Nanobody variants against a Hydrogenobaculum ferric uptake regulator

The nanobody covers a mixed surface on its target, a Fur-family ferric uptake regulator from an unclassified Hydrogenobaculum. The site takes in one face of a helix, an acidic turn between strands, a cysteine-bearing loop with its adjoining strand, and the C-terminal tail. All structures and binding outcomes here are computed, not measured.

Target sequence: MKKAFAISKLRELGYKITPQREYVLDLFLNSKEHPSAEALYGMVKERFPYISLSTVYNTLNTLVDIGLAKTIYLEDKTYFDPNMEPHSHFVCEHCGSIYDMEPVSIDLSSVKNDNIARTTSVEVFLYGVCKNCINVKAN

Starting nanobody: DVQLVESGGGLVQPGGSLRLSCAASESILGHYPMAWYRQGPGEQRELVAVINTRDKTFYADSVKGRFTISRDNAKNMVYLLMSNLRPEDTAVYYCNRIQGGPWGQGTQVTVSS

Predicted structure:
Amino acid sequence: MKKAFAISKLRELGYKITPQREYVLDLFLNSKEHPSAEALYGMVKERFPYISLSTVYNTLNTLVDIGLAKTIYLEDKTYFDPNMEPHSHFVCEHCGSIYDMEPVSIDLSSVKNDNIARTTSVEVFLYGVCKNCINVKAN
Amino acid sequence: DVQLVESGGGLVQPGGSLRLSCAASESILGHYPMAWYRQGPGEQRELVAVINTRDKTFYADSVKGRFTISRDNAKNMVYLLMSNLRPEDTAVYYCNRIQGGPWGQGTQVTVSS
């Protein structure tokens, strides 16, 4: 369902659906994680050695443009989130892992800013130490 | 899922050193937070070292100052250099991504006099 919709939209934008792009879509849209373009490229390159990193980036960015993915900027890296259901994120300050969590609702009824015509989205990130890292410390 | 293979374990005397290696089936280890875990007899698996995607490192108190986690992205390898080994370091050692999939077979480290 999600992959078929993505293929249809990519074709509307003039993209050819090559085996390499289809494999990118398969891996990404079925992921339960938040891969970087580089991580996804490493997985795809095992099957399609001649794929370029730019092809993977362009595919992922197009998915963002059509609303089938979101970006997560963490420090100096970009990650991609295929989960479009309402949710929030927890980021571990030690390992840098990004976890999906139940959505956190924010009351916007008192928000005032003369530059805002309308709000279209709200994103909540919680930062801390994950359960895996509770017993480890920096040097 | 990415398959991980640990190696470099063995039998060593107290005070000795070993370097463990972690290889993956895909060239992705430089792009995820990686960790070494260990499990002693009858114990739960515990996290001993972490390297994040910015190469910051974190260690359990029990190994801090003695163990060093590192990676070589060109070789798609993660390492654990263990020095000044003690009998309580005896365990099967595993690598994995922090949010990773199935565990490998691990590599046995035995420290005995």

Residues are numbered sequentially along each chain, not by an antibody scheme. Every change is in the binder, and each variant is compared with its parent sequence, the best design up to that point.

1. N52G/Q99A. N52 in CDR2 hydrogen-bonds to the backbone of target H94 and rests on C95. Q99 in CDR3 lies against target S97 and Y99 and bonds to the backbone of target I98. Predicted affinity turns out lower. The variant cannot be placed reliably, so its contacts are unknown, but losing both hydrogen-bonding amides is a plausible cause.

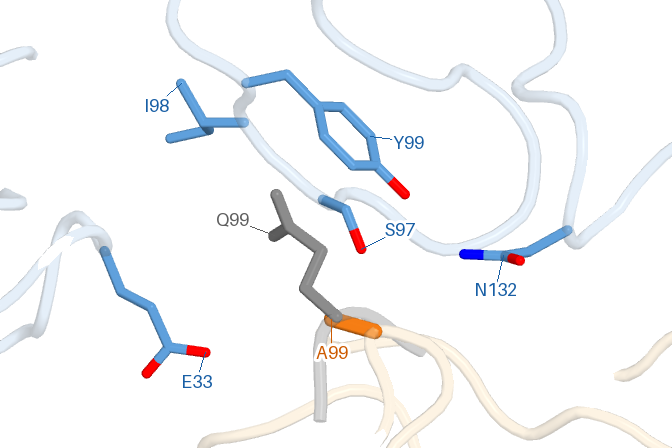
Q99A near target S97, I98 and Y99, with the old side chain gray, the new one orange and target residues blue. Only one of the repeated predictions is pictured each time, with dashes for its possible hydrogen bonds; the text follows the consensus of the predictions, so the two can differ.

2. F58I/Q99F. F58 in CDR2 contacts target H94 and tail residues V136, K137 and A138, while binder Q99 holds the target strand. The model suggests that affinity is far lower than before. No dependable pose emerges. Losing the ring at 58 or the amide at 99 could each be responsible.

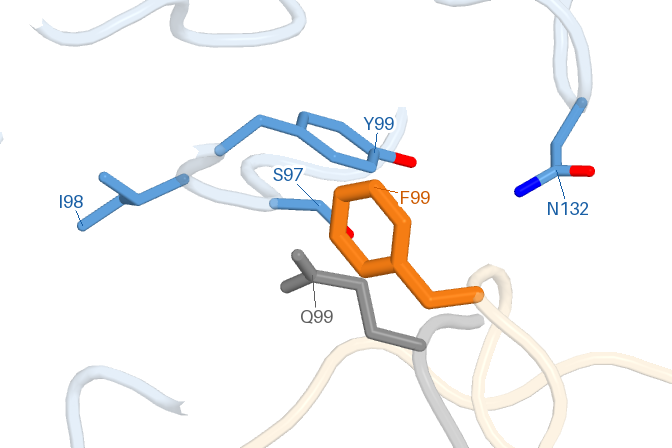
Q99F beside target S97, I98 and Y99, with the variant laid onto the parent's pose.

3. R54Y/Y59D. In CDR2, R54 forms salt bridges with target E75 and D76, and Y59 pairs backbone to backbone with target K137 while touching N139. Modelled binding is impaired. Y54 meets target E75 and K77 and hydrogen-bonds to D76, D59 keeps the backbone pairing, and both D59 and binder T57 bond to target N139. These gains may not repay the lost salt bridges and the contacts that binder I28 and Y32 lose on the target helix.

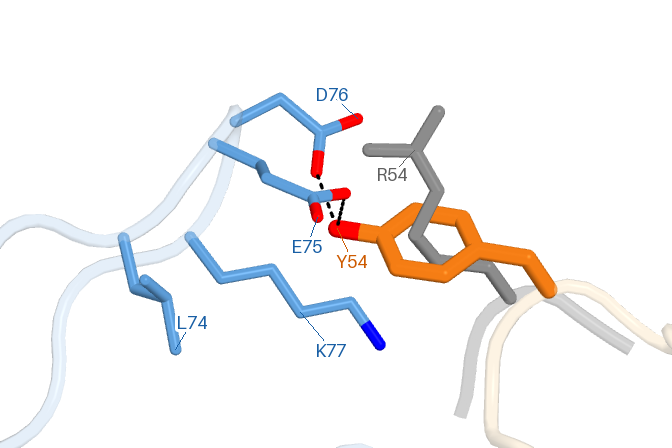
R54Y with target L74, E75, D76 and K77.

4. Y32F/P33A. In CDR1, Y32 sits on target A39 and M43, and P33 on target C95. Introducing the pair leaves predicted affinity about the same, and it is not carried forward. F32 keeps both helix contacts and adds target E33, and A33 still reaches target C95. Elsewhere, gains such as a bond from binder S25 to target E46 may offset losses such as the bridge from binder R54 to target D76.

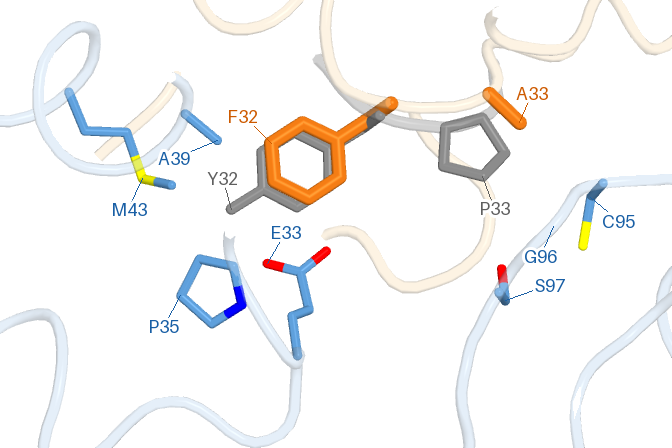
Y32F/P33A with target E33, A39, M43 and C95.

5. N52S/F58Y. N52 bonds to the backbone of target H94, and F58 spans that residue and the tail. Together these conservative changes are predicted to hurt binding badly. The binder's placement becomes uncertain. Serine may be too short for the bond, or the added hydroxyl at 58 may fit poorly.

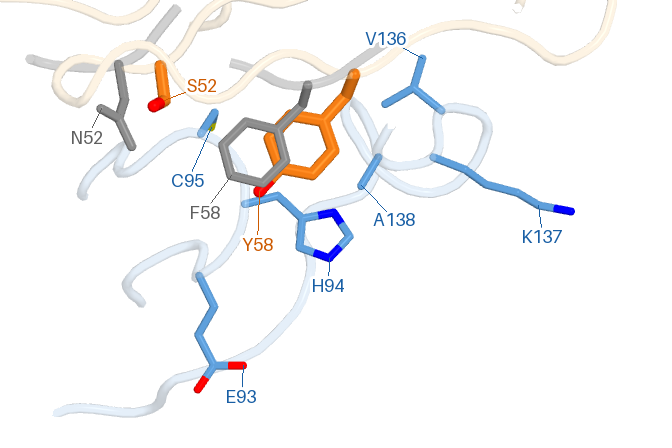
N52S/F58Y near target H94, C95, V136, K137 and A138.

6. F58W/Q99D. F58 lies against the target tail, and Q99 against target S97 and Y99. This variant is expected to associate far less readily than the parent sequence. With no trustworthy pose, an oversized ring at 58 and a shorter, charged side chain at 99 both remain possible causes.

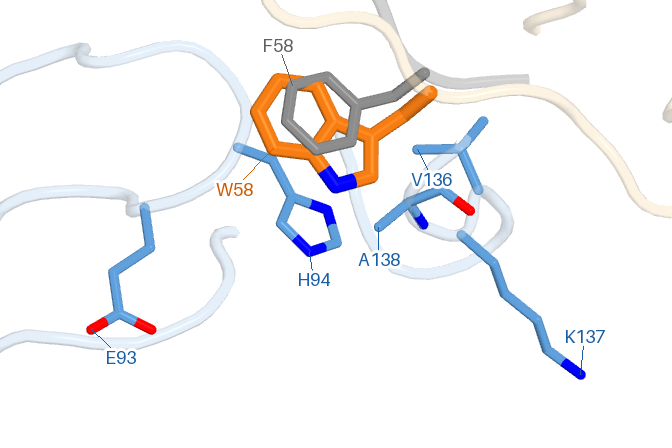
F58W near target H94, V136, K137 and A138.

7. N52Y/Y59M. N52 sits at target H94 and C95, and Y59 runs alongside target K137 and N139. Computed affinity turns out far lower, and the model settles on no clear arrangement. A bulky ring may not fit where asparagine approaches the target backbone, although the methionine could also contribute.

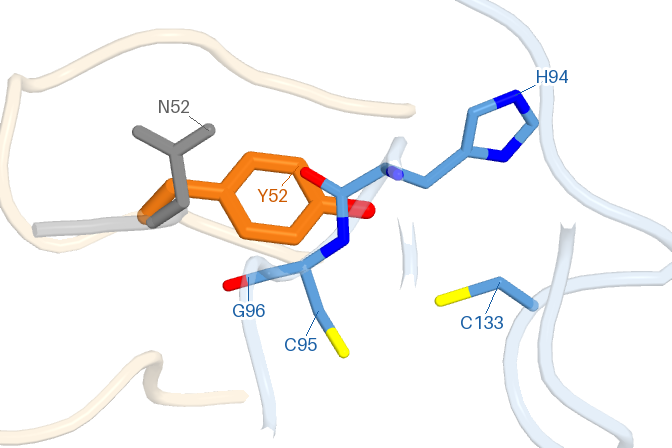
N52Y beside target H94, C95 and G96, with the variant superposed on the parent's pose.

8. Y59I/Q99D. Y59 touches target N139, and Q99 bonds to the backbone of target I98. The model puts affinity far below that of the parent sequence and gives no reliable contacts. Aspartate lacks glutamine's reach and cannot donate a side-chain hydrogen bond, which may matter, but its effect is not separated from that of Y59I.

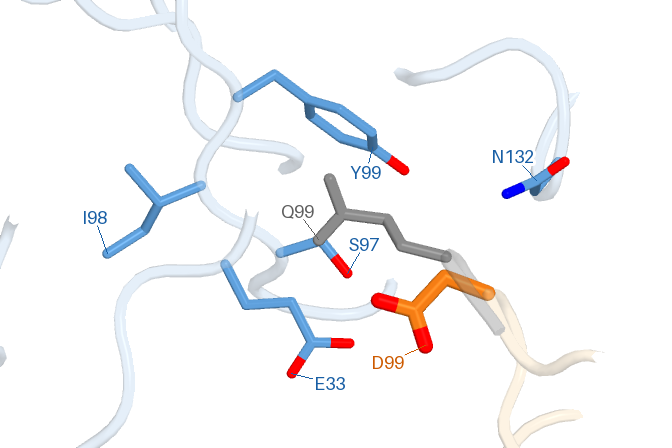
Q99D near target S97, I98 and Y99.

9. N52Q/T57L. N52 engages target H94 and C95, whereas T57 in CDR2 only grazes target K137, A138 and N139. Predicted binding is severely impaired, and the pose is unresolved. Glutamine retains the amide but holds it farther out, so exact reach may count at 52, unless the leucine is the main cause.

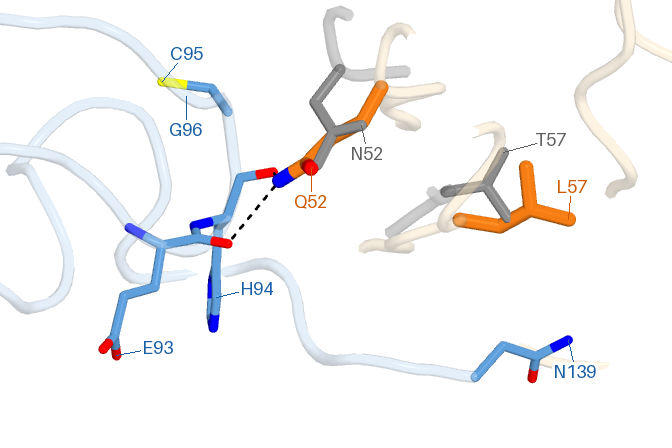
N52Q/T57L with target H94, C95 and N139.

10. T53V/R54W. T53 in CDR2 makes only glancing contact with target K77 and Y79, and R54 pairs with target E75 and D76. Introducing these changes increases predicted affinity, and the variant becomes the parent sequence. V53 now rests on target K77, while W54 covers target L74, E75 and K77 and hydrogen-bonds to D76. Broader nonpolar contact seems to outweigh the salt bridges. The tyrosine in variant 3 does not reach target L74, but it also has a different partner change, so tryptophan alone cannot be credited.

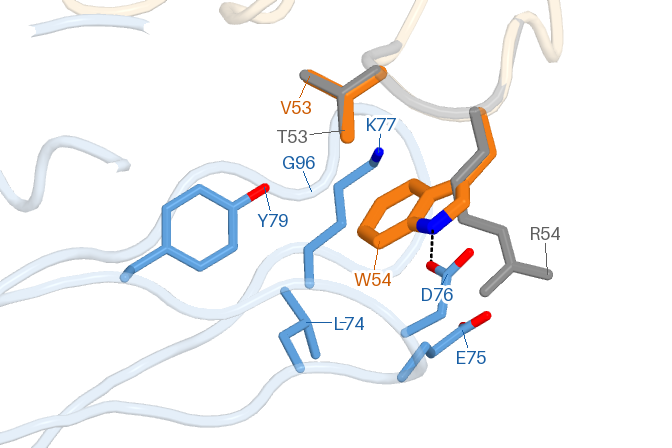
T53V/R54W with target L74, E75, D76, K77 and Y79.

11. V50L. In the current parent, V50 in CDR2 only brushes target C95 and V136. The change helps binding in the model and is carried forward. L50 settles against target C95, suggesting that one more carbon closes a small gap with suitably nonpolar surface.

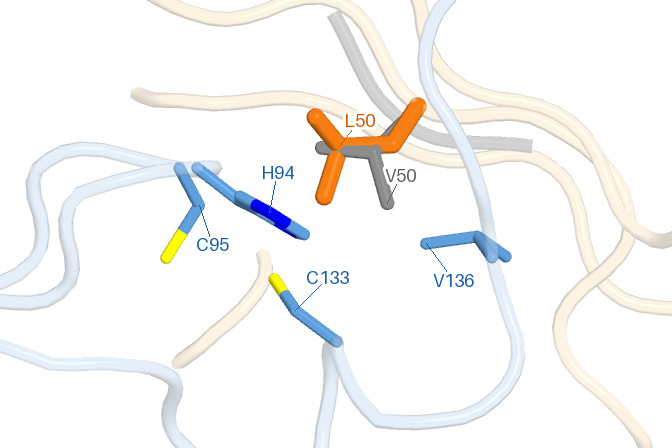
V50L near target H94, C95, C133 and V136.

12. F58P. The F58 ring touches target H94, V136, K137 and A138. The variant is predicted to associate far less readily. P58 retains only target V136 and K137, and binder Y32, V53 and W54 each lose a contact, though binder Q99 gains a bond to target S97. Proline probably cannot span the loop and tail, and may also distort the binder's backbone.

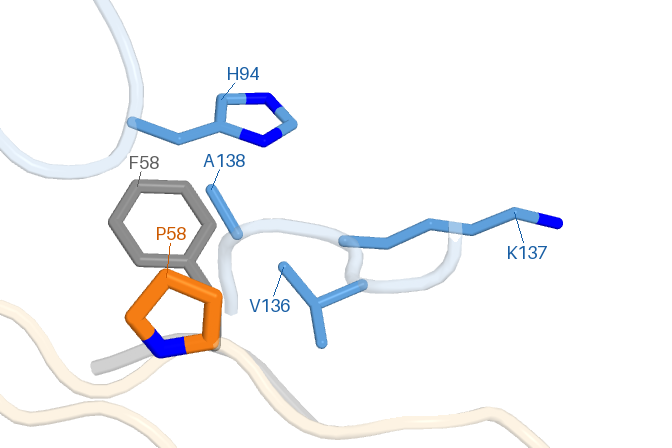
F58P with target H94, V136, K137 and A138.

13. R97S. R97 in CDR3 forms a salt bridge with target E33. Modelled affinity turns out lower. The serine makes no lasting target contact, and binder Q99 loses its packing against target Y99. New contacts from binder L50 to target H94 and binder Q99 to target S97 apparently do not replace the charge pair.

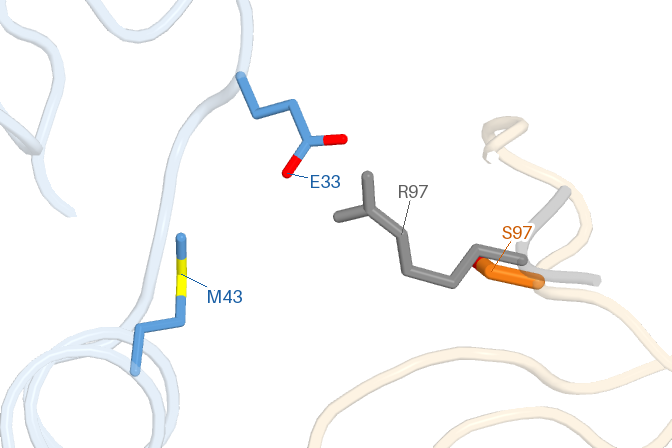
R97S near target E33 and M43.

14. E26H/L50Q. E26 in CDR1 lies against target M43 and E46, and L50 against target C95. The model suggests that affinity is lower than before. H26 keeps the same helix contacts, but Q50 leaves target C95 for V136. A polar group at 50 is the likelier cause, given variant 11, though neither change is tested alone.

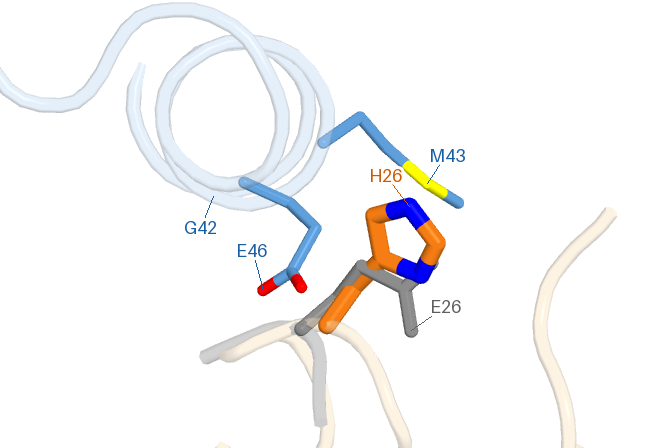
E26H with target G42, M43 and E46.

15. E26A/Y59F. E26 touches target M43 and E46, while Y59 pairs with the backbone of target K137 and leans on N139. Predicted binding is improved, and both changes enter the parent sequence. A26 touches only target E46, and F59 keeps the tyrosine's interactions, so the contacts do not explain the gain. Removing a negative charge beside target E46 is one possibility.

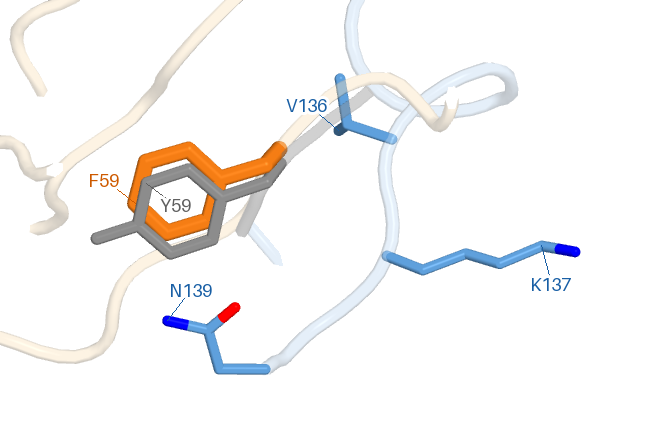
Y59F beside target V136, K137 and N139.

16. Y32R/R97A. Y32 covers target A39 and M43, and R97 bridges to target E33. Introducing the pair sharply decreases computed affinity. R32 takes over the bridge but gives up the helix, and A97 has no stable partner. Binder S27 gains helix contacts, while binder I28, L47 and V53 each lose a contact. Relocating the charge seems to cost too much packing.

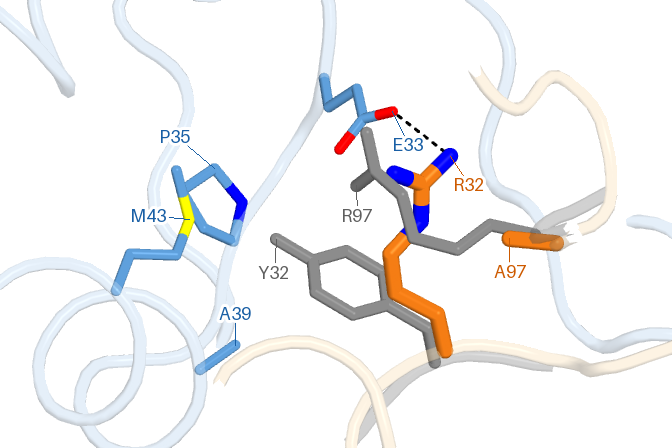
Y32R/R97A with target E33, P35, A39 and M43.

17. T57F/G100A. T57 skims the target tail, and G100 in CDR3 has no consistent target contact. These changes are predicted to hurt binding. F57 gains a backbone pairing with target N139, A100 just reaches target E33, and binder Y32 bonds to that same glutamate. The added contacts leave the decline unexplained.

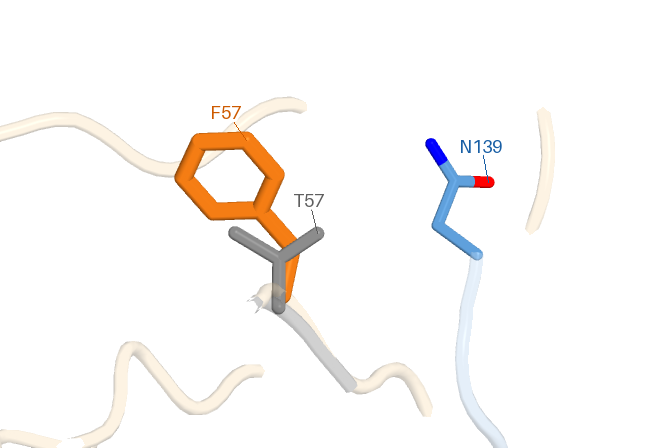
T57F beside target N139.

18. F58H. F58 again starts against target H94, V136, K137 and A138. The variant is expected to associate far less readily than the parent sequence. H58 touches all the same residues, which suggests that a smaller, more polar ring cannot supply the hydrophobic packing of phenylalanine.

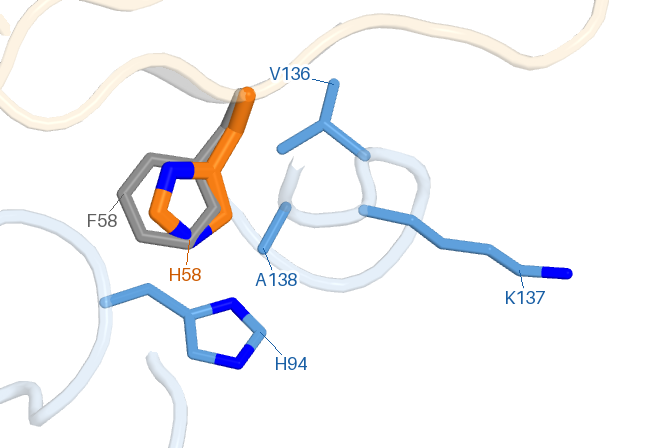
F58H with target H94, V136, K137 and A138.

The best design overall is variant 15, which carries E26A/V50L/T53V/R54W/Y59F. Its predicted binding is far better than that of the start, although the modelled interface is only moderately certain.

Final nanobody: DVQLVESGGGLVQPGGSLRLSCAASASILGHYPMAWYRQGPGEQRELVALINVWDKTFFADSVKGRFTISRDNAKNMVYLLMSNLRPEDTAVYYCNRIQGGPWGQGTQVTVSS

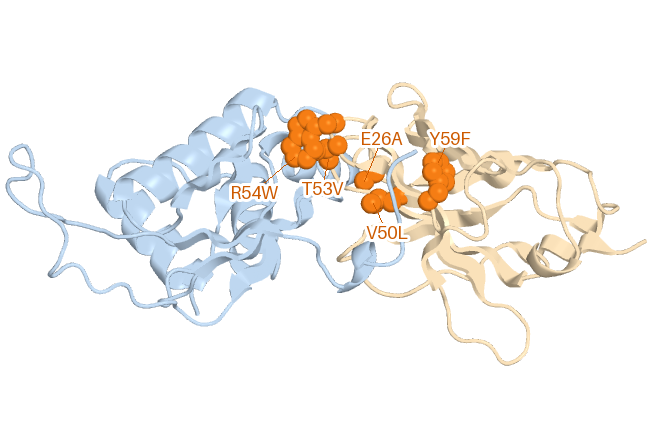
The final complex, with the target pale blue, the binder pale orange and side chains that differ from the start as orange spheres.

The predictions favor a binder whose CDR2 fits closely against the target's H94 and C95 loop, its tail and its acidic turn. Single changes give the firmest guidance: phenylalanine at binder 58 to span the loop and tail, leucine at 50 to reach target C95, and arginine at 97 to pair with target E33. Paired changes support valine at binder 53 with tryptophan at 54 over the turn, and alanine at 26 with phenylalanine at 59. An aromatic ring at binder 32, tyrosine or phenylalanine, maintains contact with the target helix.

The predictions also favor keeping binder N52 and Q99, whose amides bond to the target backbone. Every variant replacing either fares worse, though always alongside another change. They argue against proline or histidine at binder 58, against assuming that another aromatic will serve there, and against shortening binder R97 or moving its charge to position 32 at the expense of helix packing.